# Substitutions in a nanobody modelled against an alpha-1,2-fucosyltransferase

Target, the alpha-1,2-fucosyltransferase of Lactococcus lactis subsp. cremoris: MQAELQATFSPREGLLEQNKEFYRKIQESQSICITIRRGDYLSTENRQSFFQCDESYFIKGIEILKSKIGNPVFFFFCDDLEYAKQFAEDVMTEEDNFMVEKEGNPVWEKLRLMSACKHYIIANSTFSWWCQFLSANPQKIVVGPKNWYPKDSINKNNALVQSDWIQL

Starting nanobody binder, numbered sequentially along its chain: QVQLQESGGGLVQAGGSLRLSCKASGISLDDAAMTWYRQAPGKERELVALITDTGRANTVDSVKGRFTISRDNVQNTVYLEMNNLKPEDTAVYYCNAFDLYTEERYWGQGTQVTVSS

In silico complex, binder last:
Amino acid sequence: MQAELQATFSPREGLLEQNKEFYRKIQESQSICITIRRGDYLSTENRQSFFQCDESYFIKGIEILKSKIGNPVFFFFCDDLEYAKQFAEDVMTEEDNFMVEKEGNPVWEKLRLMSACKHYIIANSTFSWWCQFLSANPQKIVVGPKNWYPKDSINKNNALVQSDWIQL
Amino acid sequence: QVQLQESGGGLVQAGGSLRLSCKASGISLDDAAMTWYRQAPGKERELVALITDTGRANTVDSVKGRFTISRDNVQNTVYLEMNNLKPEDTAVYYCNAFDLYTEERYWGQGTQVTVSS
Repeated sequence: MQAELQATFSPREGLLEQNKEFYRKIQESQSICITIRRGDYLSTENRQSFFQCDESYFIKGIEILKSKIGNPVFFFFCDDLEYAKQFAEDVMTEEDNFMVEKEGNPVWEKLRLMSACKHYIIANSTFSWWCQFLSANPQKIVVGPKNWYPKDSINKNNALVQSDWIQL
Repeated sequence: QVQLQESGGGLVQAGGSLRLSCKASGISLDDAAMTWYRQAPGKERELVALITDTGRANTVDSVKGRFTISRDNVQNTVYLEMNNLKPEDTAVYYCNAFDLYTEERYWGQGTQVTVSS
């Protein structure tokens, strides 16, 4: 059962059917990937990381990119889709264009979809960092956390935060 | 049991070249995103290069144009081709596998690269 289902949704078979229009919209628009990591916020250590990319961080990033990018479309990715849907409803207006990823996307499909976006508001997670890193858009704008870790000494040696990012 | 075995490190003169290898067992490169990290004395481990299960790759700006990540799925091995090496490239280099199905992460033991001026 599981092996057969994995073969049906395998990355080696290309884009999943459920994402055909979602992917097309990513490619045809000024797509902005917004990555929210909820799993990391539930442990004690991850709660400290939550202060780096809280809701205020994402709201500020959205407003900044709306001012810099004409006709943006925001694409929400999250390990908790019910949270992502609620957050998007709370912060997006009727004048904003956004989409939330569908259920059932395995990690390899999320990698394909997220890394195809043109601009990024990332979480302080390795996976979201990879997705902006893999983007082919030479004019990408990335909003990222000013401090990747809660402790200042670790942040001083941190090569993850890039100088050309909008750092919040 | 997943294991990653780095090799190819050593002592080299500035301007020289090395090729690091990371042989994976217990995980297929078709199922993983593979990264090279490095850690210089007194510094945090930092990402150097990434290659995905489909072969998409990138390197960080500090090594762009000098380092190339590649893979050989028949040998189940990832490579880091390092050219025009500089003393600041001196570090222990680590291979990392991220299993795209289980979301587990695995580290190798590291291989030392020392670049003398």

All structures and outcomes described here were computed, and none was measured.

## Valine in place of Thr59, histidine in place of Phe98, valine in place of Tyr101

Binder Thr59 (CDR2) grazed target Phe133, while in CDR3 Phe98 packed against target Val107 and Trp130, and Tyr101 against Trp108. The variant scored far below the starting design, which remained the running best. No reliable pose emerged. Losing two aromatic contacts may have contributed, but the substitutions could not be separated.

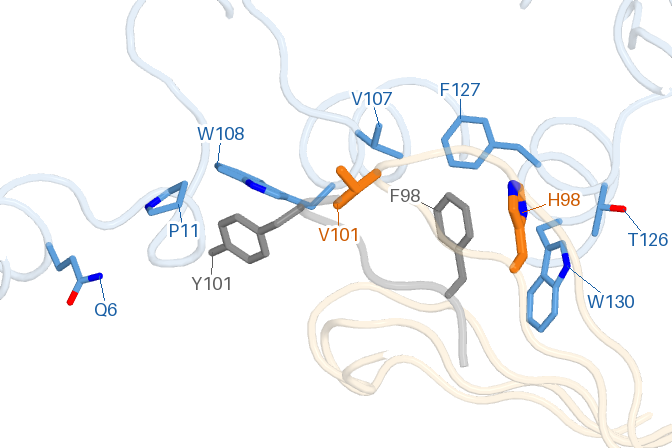
Histidine in place of Phe98 and valine in place of Tyr101 near target Val107, Trp108 and Trp130 (old side chains gray, new orange, target blue). In every panel, a dashed line is a polar contact in that particular model; some don't hold up in repeat predictions, and the text doesn't count them.

## Alanine in place of Thr52

Thr52, in the binder's CDR2, rested on target Leu111 and Leu134. Predicted binding was improved, and the variant became the running best. Alanine scarcely reached either leucine, and binder Asp31 lost its salt bridge to target Arg12. Removing a hydroxyl from a hydrophobic patch may have outweighed these losses.

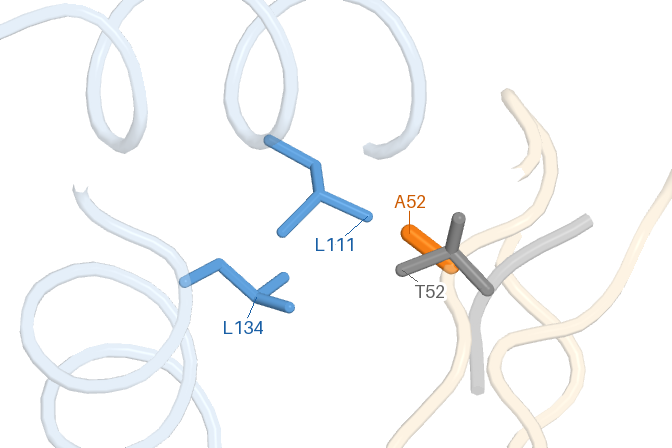
Alanine in place of Thr52, with target Leu111 and Leu134.

## Glycine in place of Asp30, isoleucine in place of Thr54, asparagine in place of Leu100

Binder Asp30 (CDR1) brushed target Pro11, Thr54 (CDR2) had no stable contact, and Leu100 (CDR3) packed against target Trp108 and Leu111. Together the substitutions were predicted to diminish binding greatly and were dropped. The pose was uncertain. A polar amide facing hydrophobic residues was one possible cause.

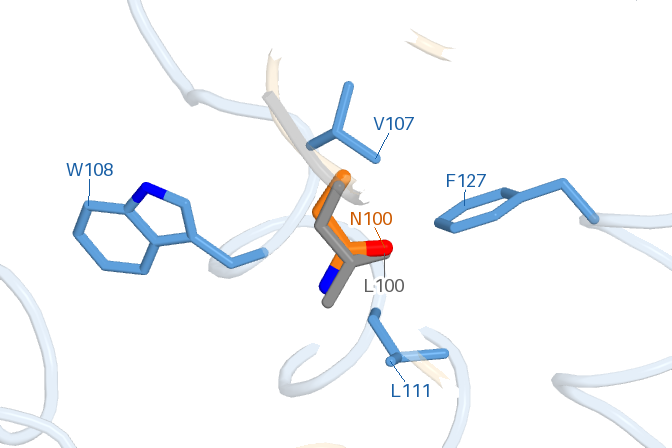
Asparagine in place of Leu100, overlaid on the earlier pose near target Trp108 and Leu111.

## Valine in place of Leu50

The binder's Leu50 (CDR2) lay against target Trp130, Phe133 and Leu134. Valine scored below the running best and was not kept. The pose shifted, with valine meeting target Trp129 instead of Leu134. Despite new contacts elsewhere, binder Arg56 and Asn58 each lost a hydrogen bond to the target backbone. The shorter side chain probably filled the site less well.

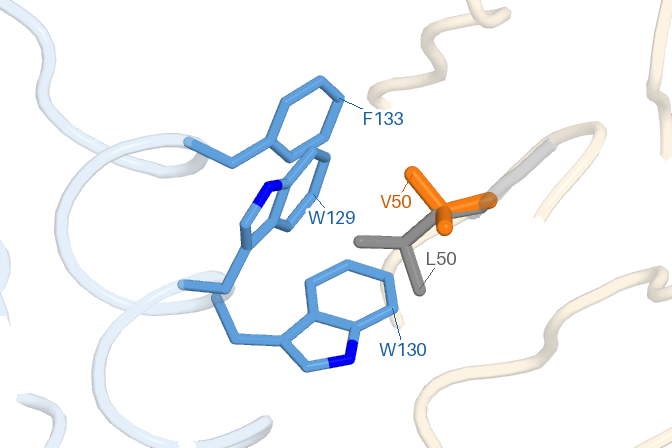
Valine in place of Leu50 near target Trp129, Trp130 and Phe133, with the old binder overlaid on the new pose.

## Tyrosine in place of Arg56

Binder Arg56 (CDR2) hydrogen-bonded to the backbone of target Ser115 and Leu134. The variant was predicted to bind much worse and was discarded. It had no dependable pose, plausibly because tyrosine cannot match arginine's reach and multiple hydrogen-bond donors.

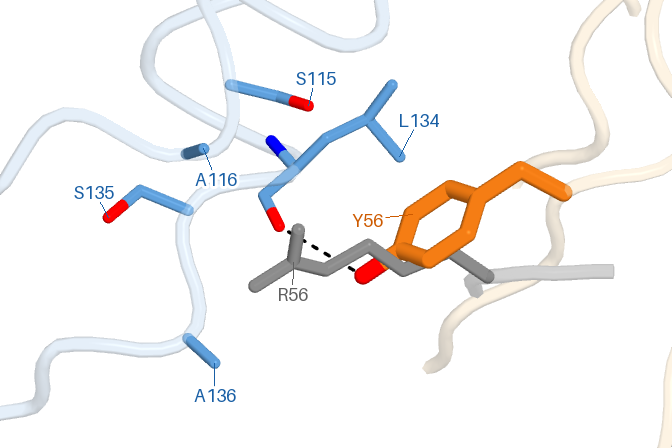
Tyrosine in place of Arg56, near target Ser115 and Leu134.

## Tryptophan in place of Thr54

The binder's Thr54 made no lasting contact with the target. Tryptophan was predicted to boost binding and entered the running best. It packed against target Leu111 and Arg112, where a broad ring could plausibly cover both a hydrophobic side chain and a flat guanidinium group. Binder Arg56 also traded its backbone hydrogen bond at target Ser115 for one at Ser135 and gained contact with Ala136.

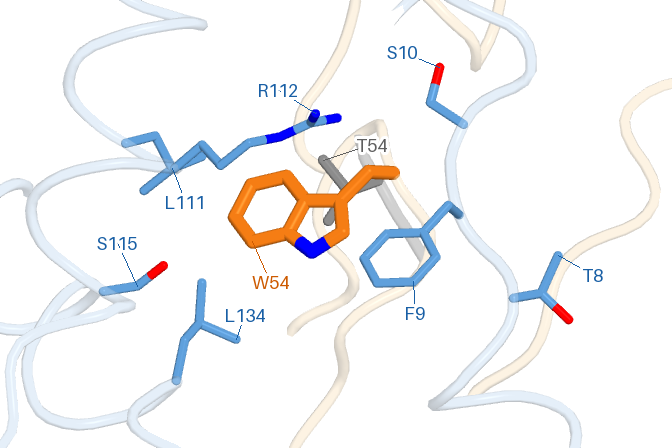
Tryptophan in place of Thr54, with target Leu111 and Arg112.

## Leucine in place of Trp54

Binder Trp54 now covered target Leu111 and Arg112. With leucine, predicted binding was sharply reduced, so tryptophan stayed. Leucine only skimmed Arg112, and binder Arg56 bonded to target Ser115 while losing its backbone bonds to Leu134 and Ser135. Hydrophobicity without the large ring was apparently insufficient.

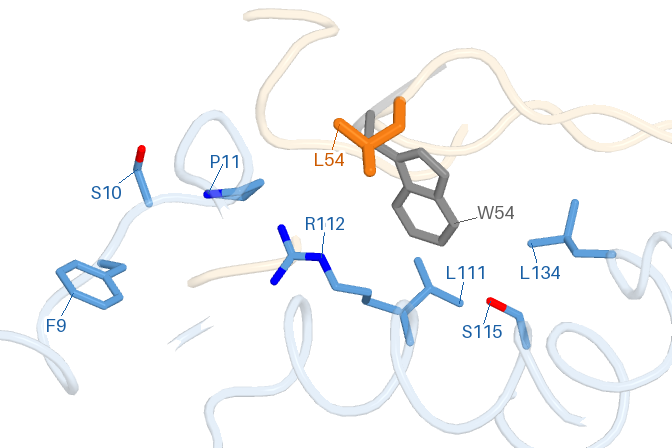
Leucine in place of Trp54, near target Leu111 and Arg112.

## Glycine in place of Leu50

Binder Leu50 still packed against target Trp130, Phe133 and Leu134. This variant scored far below the running best and was set aside. Glycine hardly contacted the two aromatic residues, and the pose moved, forming other contacts but pulling binder Leu100 and Tyr101 off target Trp108. Deleting the side chain probably removed a central support.

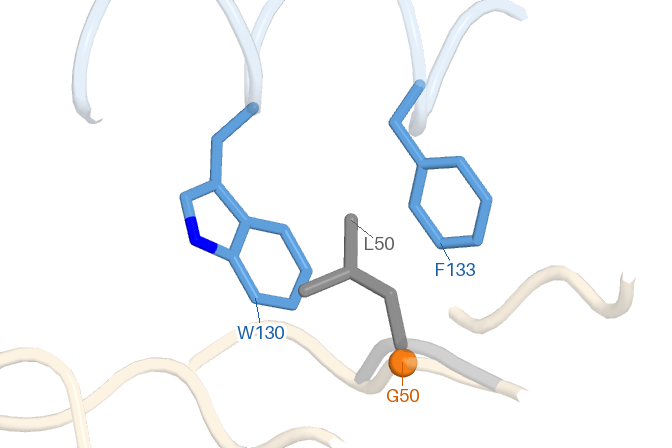
Glycine in place of Leu50 near target Trp130 and Phe133, with the old binder overlaid on the new pose.

## Tryptophan in place of Asp53, phenylalanine in place of Arg56, threonine in place of Ala57

In the binder's CDR2, Asp53 grazed target Trp108 and Leu111, Arg56 bonded to the backbone of target Leu134 and Ser135, and Ala57 brushed Leu134. Predicted binding was greatly reduced, and nothing was carried forward. No pose could be trusted. The loss of Arg56's hydrogen bonds was a likely contributor, though it was not isolated here.

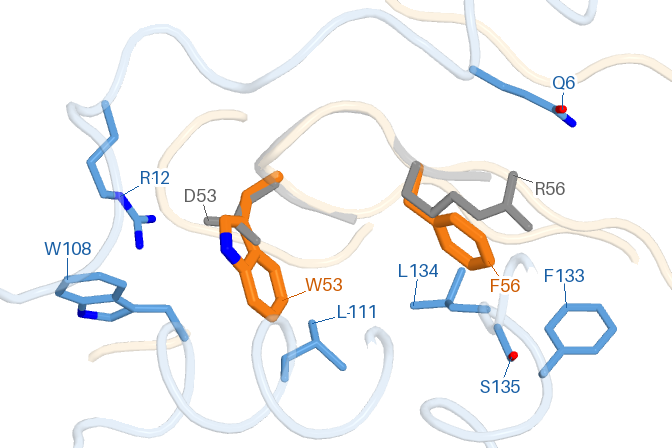
Phenylalanine in place of Arg56 and tryptophan in place of Asp53, overlaid on the earlier pose near target Trp108, Leu111, Leu134 and Ser135.

## Phenylalanine in place of Leu50

Target Trp130, Phe133 and Leu134 remained the partners of binder Leu50. Phenylalanine was predicted to bind far worse and was not adopted. It touched the same residues, and binder Asp30 gained a salt bridge to target Arg12, so the contacts did not explain the decline. A rigid ring may have fitted poorly.

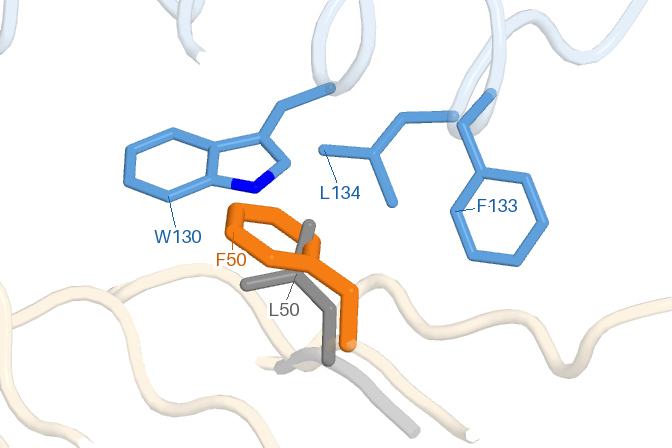
Phenylalanine in place of Leu50, with target Trp130, Phe133 and Leu134.

## Methionine in place of Leu50

The binder's leucine again started against target Trp130, Phe133 and Leu134. Methionine scored above the running best and was retained. It kept those partners, while binder Phe98 gained contact with target Phe127, and binder Arg105 with Trp130. A flexible, unbranched chain probably filled the space better than the shorter or stiffer alternatives.

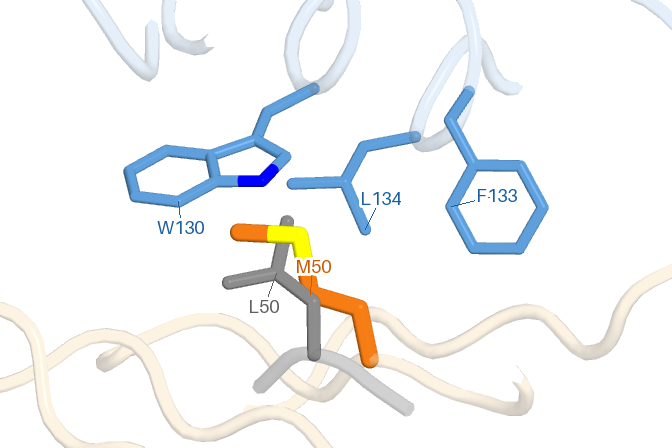
Methionine in place of Leu50, with target Trp130, Phe133 and Leu134.

## Tyrosine in place of Asp31

Binder Asp31 (CDR1) made only glancing contact with target Pro11. The substitution was predicted to diminish binding considerably, and the running best stood. Tyrosine found no stable partner, and a shift in pose cost the new contacts of binder Phe98 and Arg105, which may explain the result.

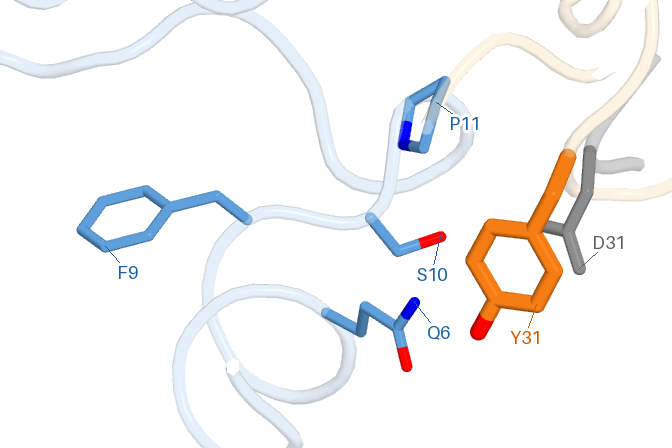
Tyrosine in place of Asp31, near target Phe9 and Pro11.

## Tyrosine in place of Asp31, leucine in place of Ala33, aspartate in place of Tyr101

In the binder's CDR1, Asp31 grazed target Pro11 and Ala33 grazed target Leu111, while binder Tyr101 packed against Pro11 and Trp108. The combination was predicted to bind better and became the running best. Leu33 packed against target Trp130, whereas Tyr31 and Asp101 only brushed Pro11 and Trp108, respectively, and binder Phe98 left target Phe127. Because Tyr31 alone had scored poorly, the gain presumably depended on one or both accompanying substitutions.

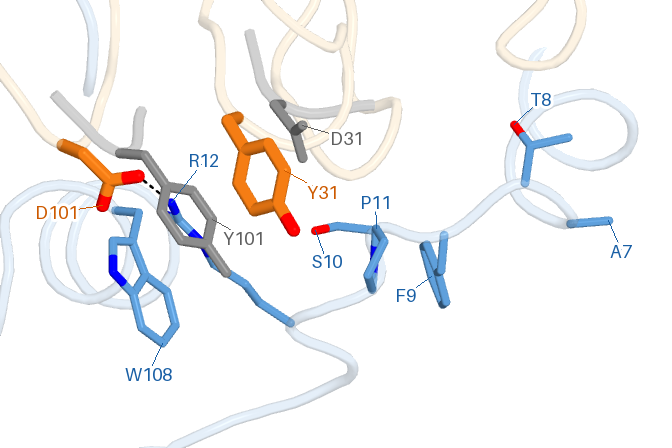
Aspartate in place of Tyr101 and tyrosine in place of Asp31, near target Pro11 and Trp108.

## Serine in place of Asp30

Binder Asp30 lightly touched target Phe9, Ser10 and Pro11. Predicted binding was essentially unchanged, and aspartate was kept. Serine packed against Phe9 and Pro11, but binder Arg56 lost its backbone bond to target Ser135, and the two effects may have cancelled.

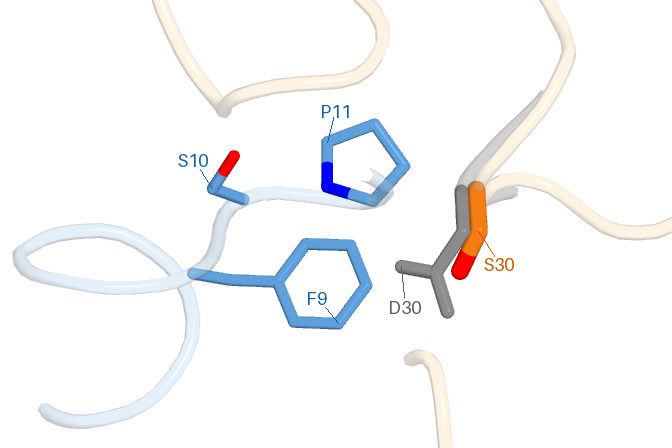
Serine in place of Asp30, with target Phe9, Ser10 and Pro11.

## Aspartate in place of Gly55

Gly55, in the binder's CDR2, had no persistent target contact. The variant scored below the running best and went no further. Aspartate also found no partner, but the pose shifted and neighbouring Arg56 lost its backbone bonds to target Leu134 and Ser135. Glycine may have allowed a loop shape that positioned the arginine.

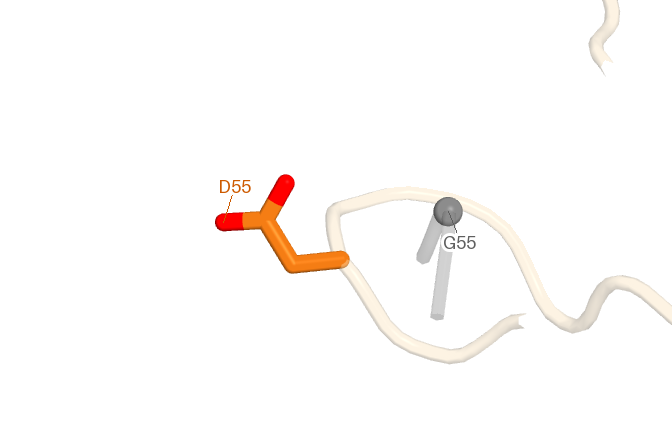
Aspartate in place of Gly55, with the old binder overlaid on the new pose and no target residue close enough to draw.

## Phenylalanine in place of Asp53, lysine in place of Arg56, lysine in place of Phe98

Binder Asp53 now formed a salt bridge with target Arg112, Arg56 held the backbone of target Leu134 and Ser135, and Phe98 lay against target Trp130. The variant was predicted to bind much worse and was dropped. Its placement was unreliable, and with three interactions altered at once, no single cause could be assigned.

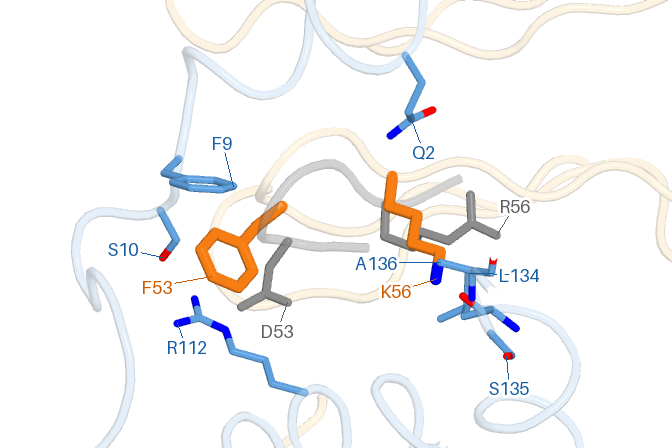
Lysine in place of Arg56 and phenylalanine in place of Asp53, overlaid on the earlier pose near target Arg112, Leu134 and Ser135.

## Asparagine in place of Met50, tyrosine in place of Trp54, tyrosine in place of Ala57

Binder Met50 contacted target Trp130, Phe133 and Leu134, Trp54 covered target Leu111 and Arg112, and Ala57 grazed Leu134. Predicted binding was severely reduced, leaving the running best as it was. No credible pose was found. A polar residue at the hydrophobic centre and a smaller ring at position 54 could both have contributed.

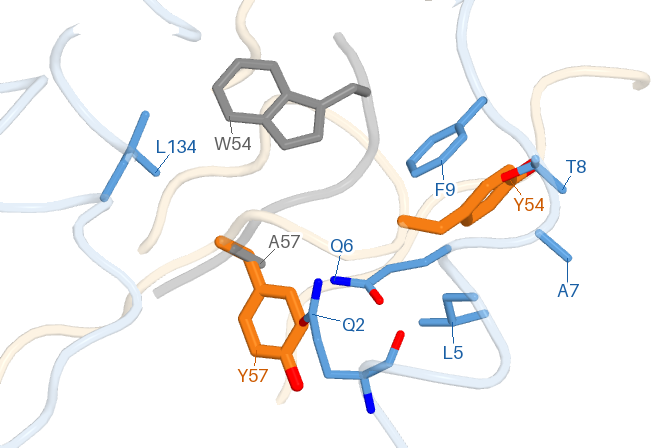
Tyrosine in place of both Trp54 and Ala57, overlaid on the earlier pose near target Phe9 and Leu134.

## Leucine in place of Asp53, alanine in place of Phe98, proline in place of Glu103

Binder Asp53 paired with target Arg112, Phe98 packed against target Trp130, and Glu103 (CDR3) against target Val107. The variant scored far below the running best and was not kept. Leu53 met target Pro11 instead, Ala98 still touched Trp130, and Pro103 had no stable partner. Binder Arg56 also lost its bond to target Ser135, and binder Leu100 its contact with Leu111. These losses probably added up.

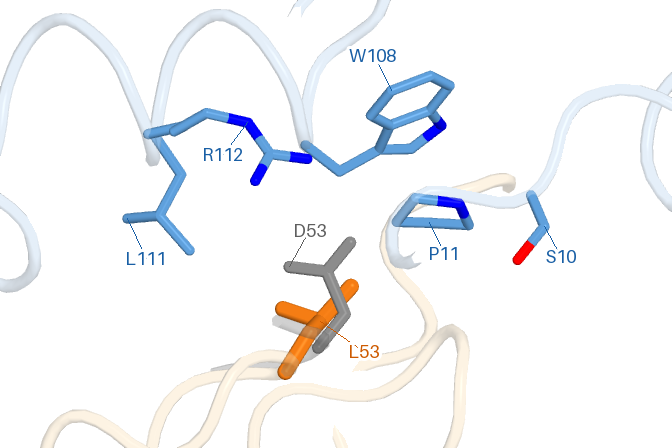
Leucine in place of Asp53, near target Pro11 and Arg112.

## Final design and target preferences

The best design overall carried Tyr31, Leu33, Met50, Ala52, Trp54 and Asp101. It scored far above the starting design, with a confidently modelled interface.

Final sequence: QVQLQESGGGLVQAGGSLRLSCKASGISLDYALMTWYRQAPGKERELVAMIADWGRANTVDSVKGRFTISRDNVQNTVYLEMNNLKPEDTAVYYCNAFDLDTEERYWGQGTQVTVSS

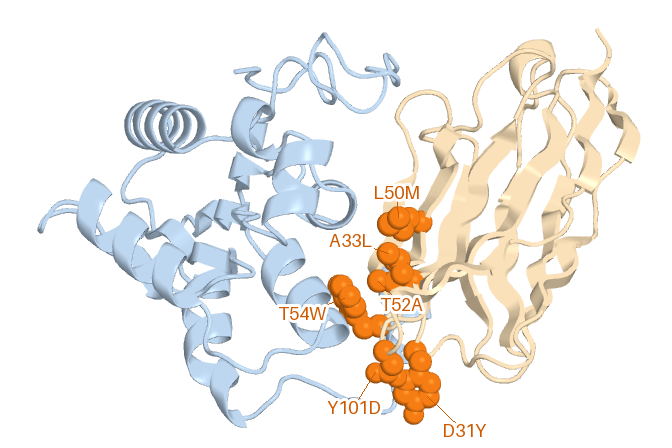
The final complex, with the target pale blue, the binder pale orange and side chains that differ from the start as orange spheres.

The predictions favored hydrophobic coverage of target Trp130, Phe133 and Leu134. Flexible methionine suited binder position 50 best, flanked by Leu33, Phe98 and Arg105 on Trp130 and by Leu47, Asn58 and Val60 on Phe133. They also favored small alanine at binder position 52, a large tryptophan ring at 54 over target Leu111 and Arg112, and arginine at 56 to bond with the target backbone. Binder Asp53 paired with target Arg112, Leu100 covered target Trp108 and Leu111, and Glu103 met target Val107, but these three, like Phe98, were replaced only in combinations, so their individual importance remained uncertain.

The predictions disfavored valine, glycine or phenylalanine at binder position 50, leucine at 54, aspartate in place of Gly55, tyrosine at 56, and tyrosine at 31 without its accompanying substitutions.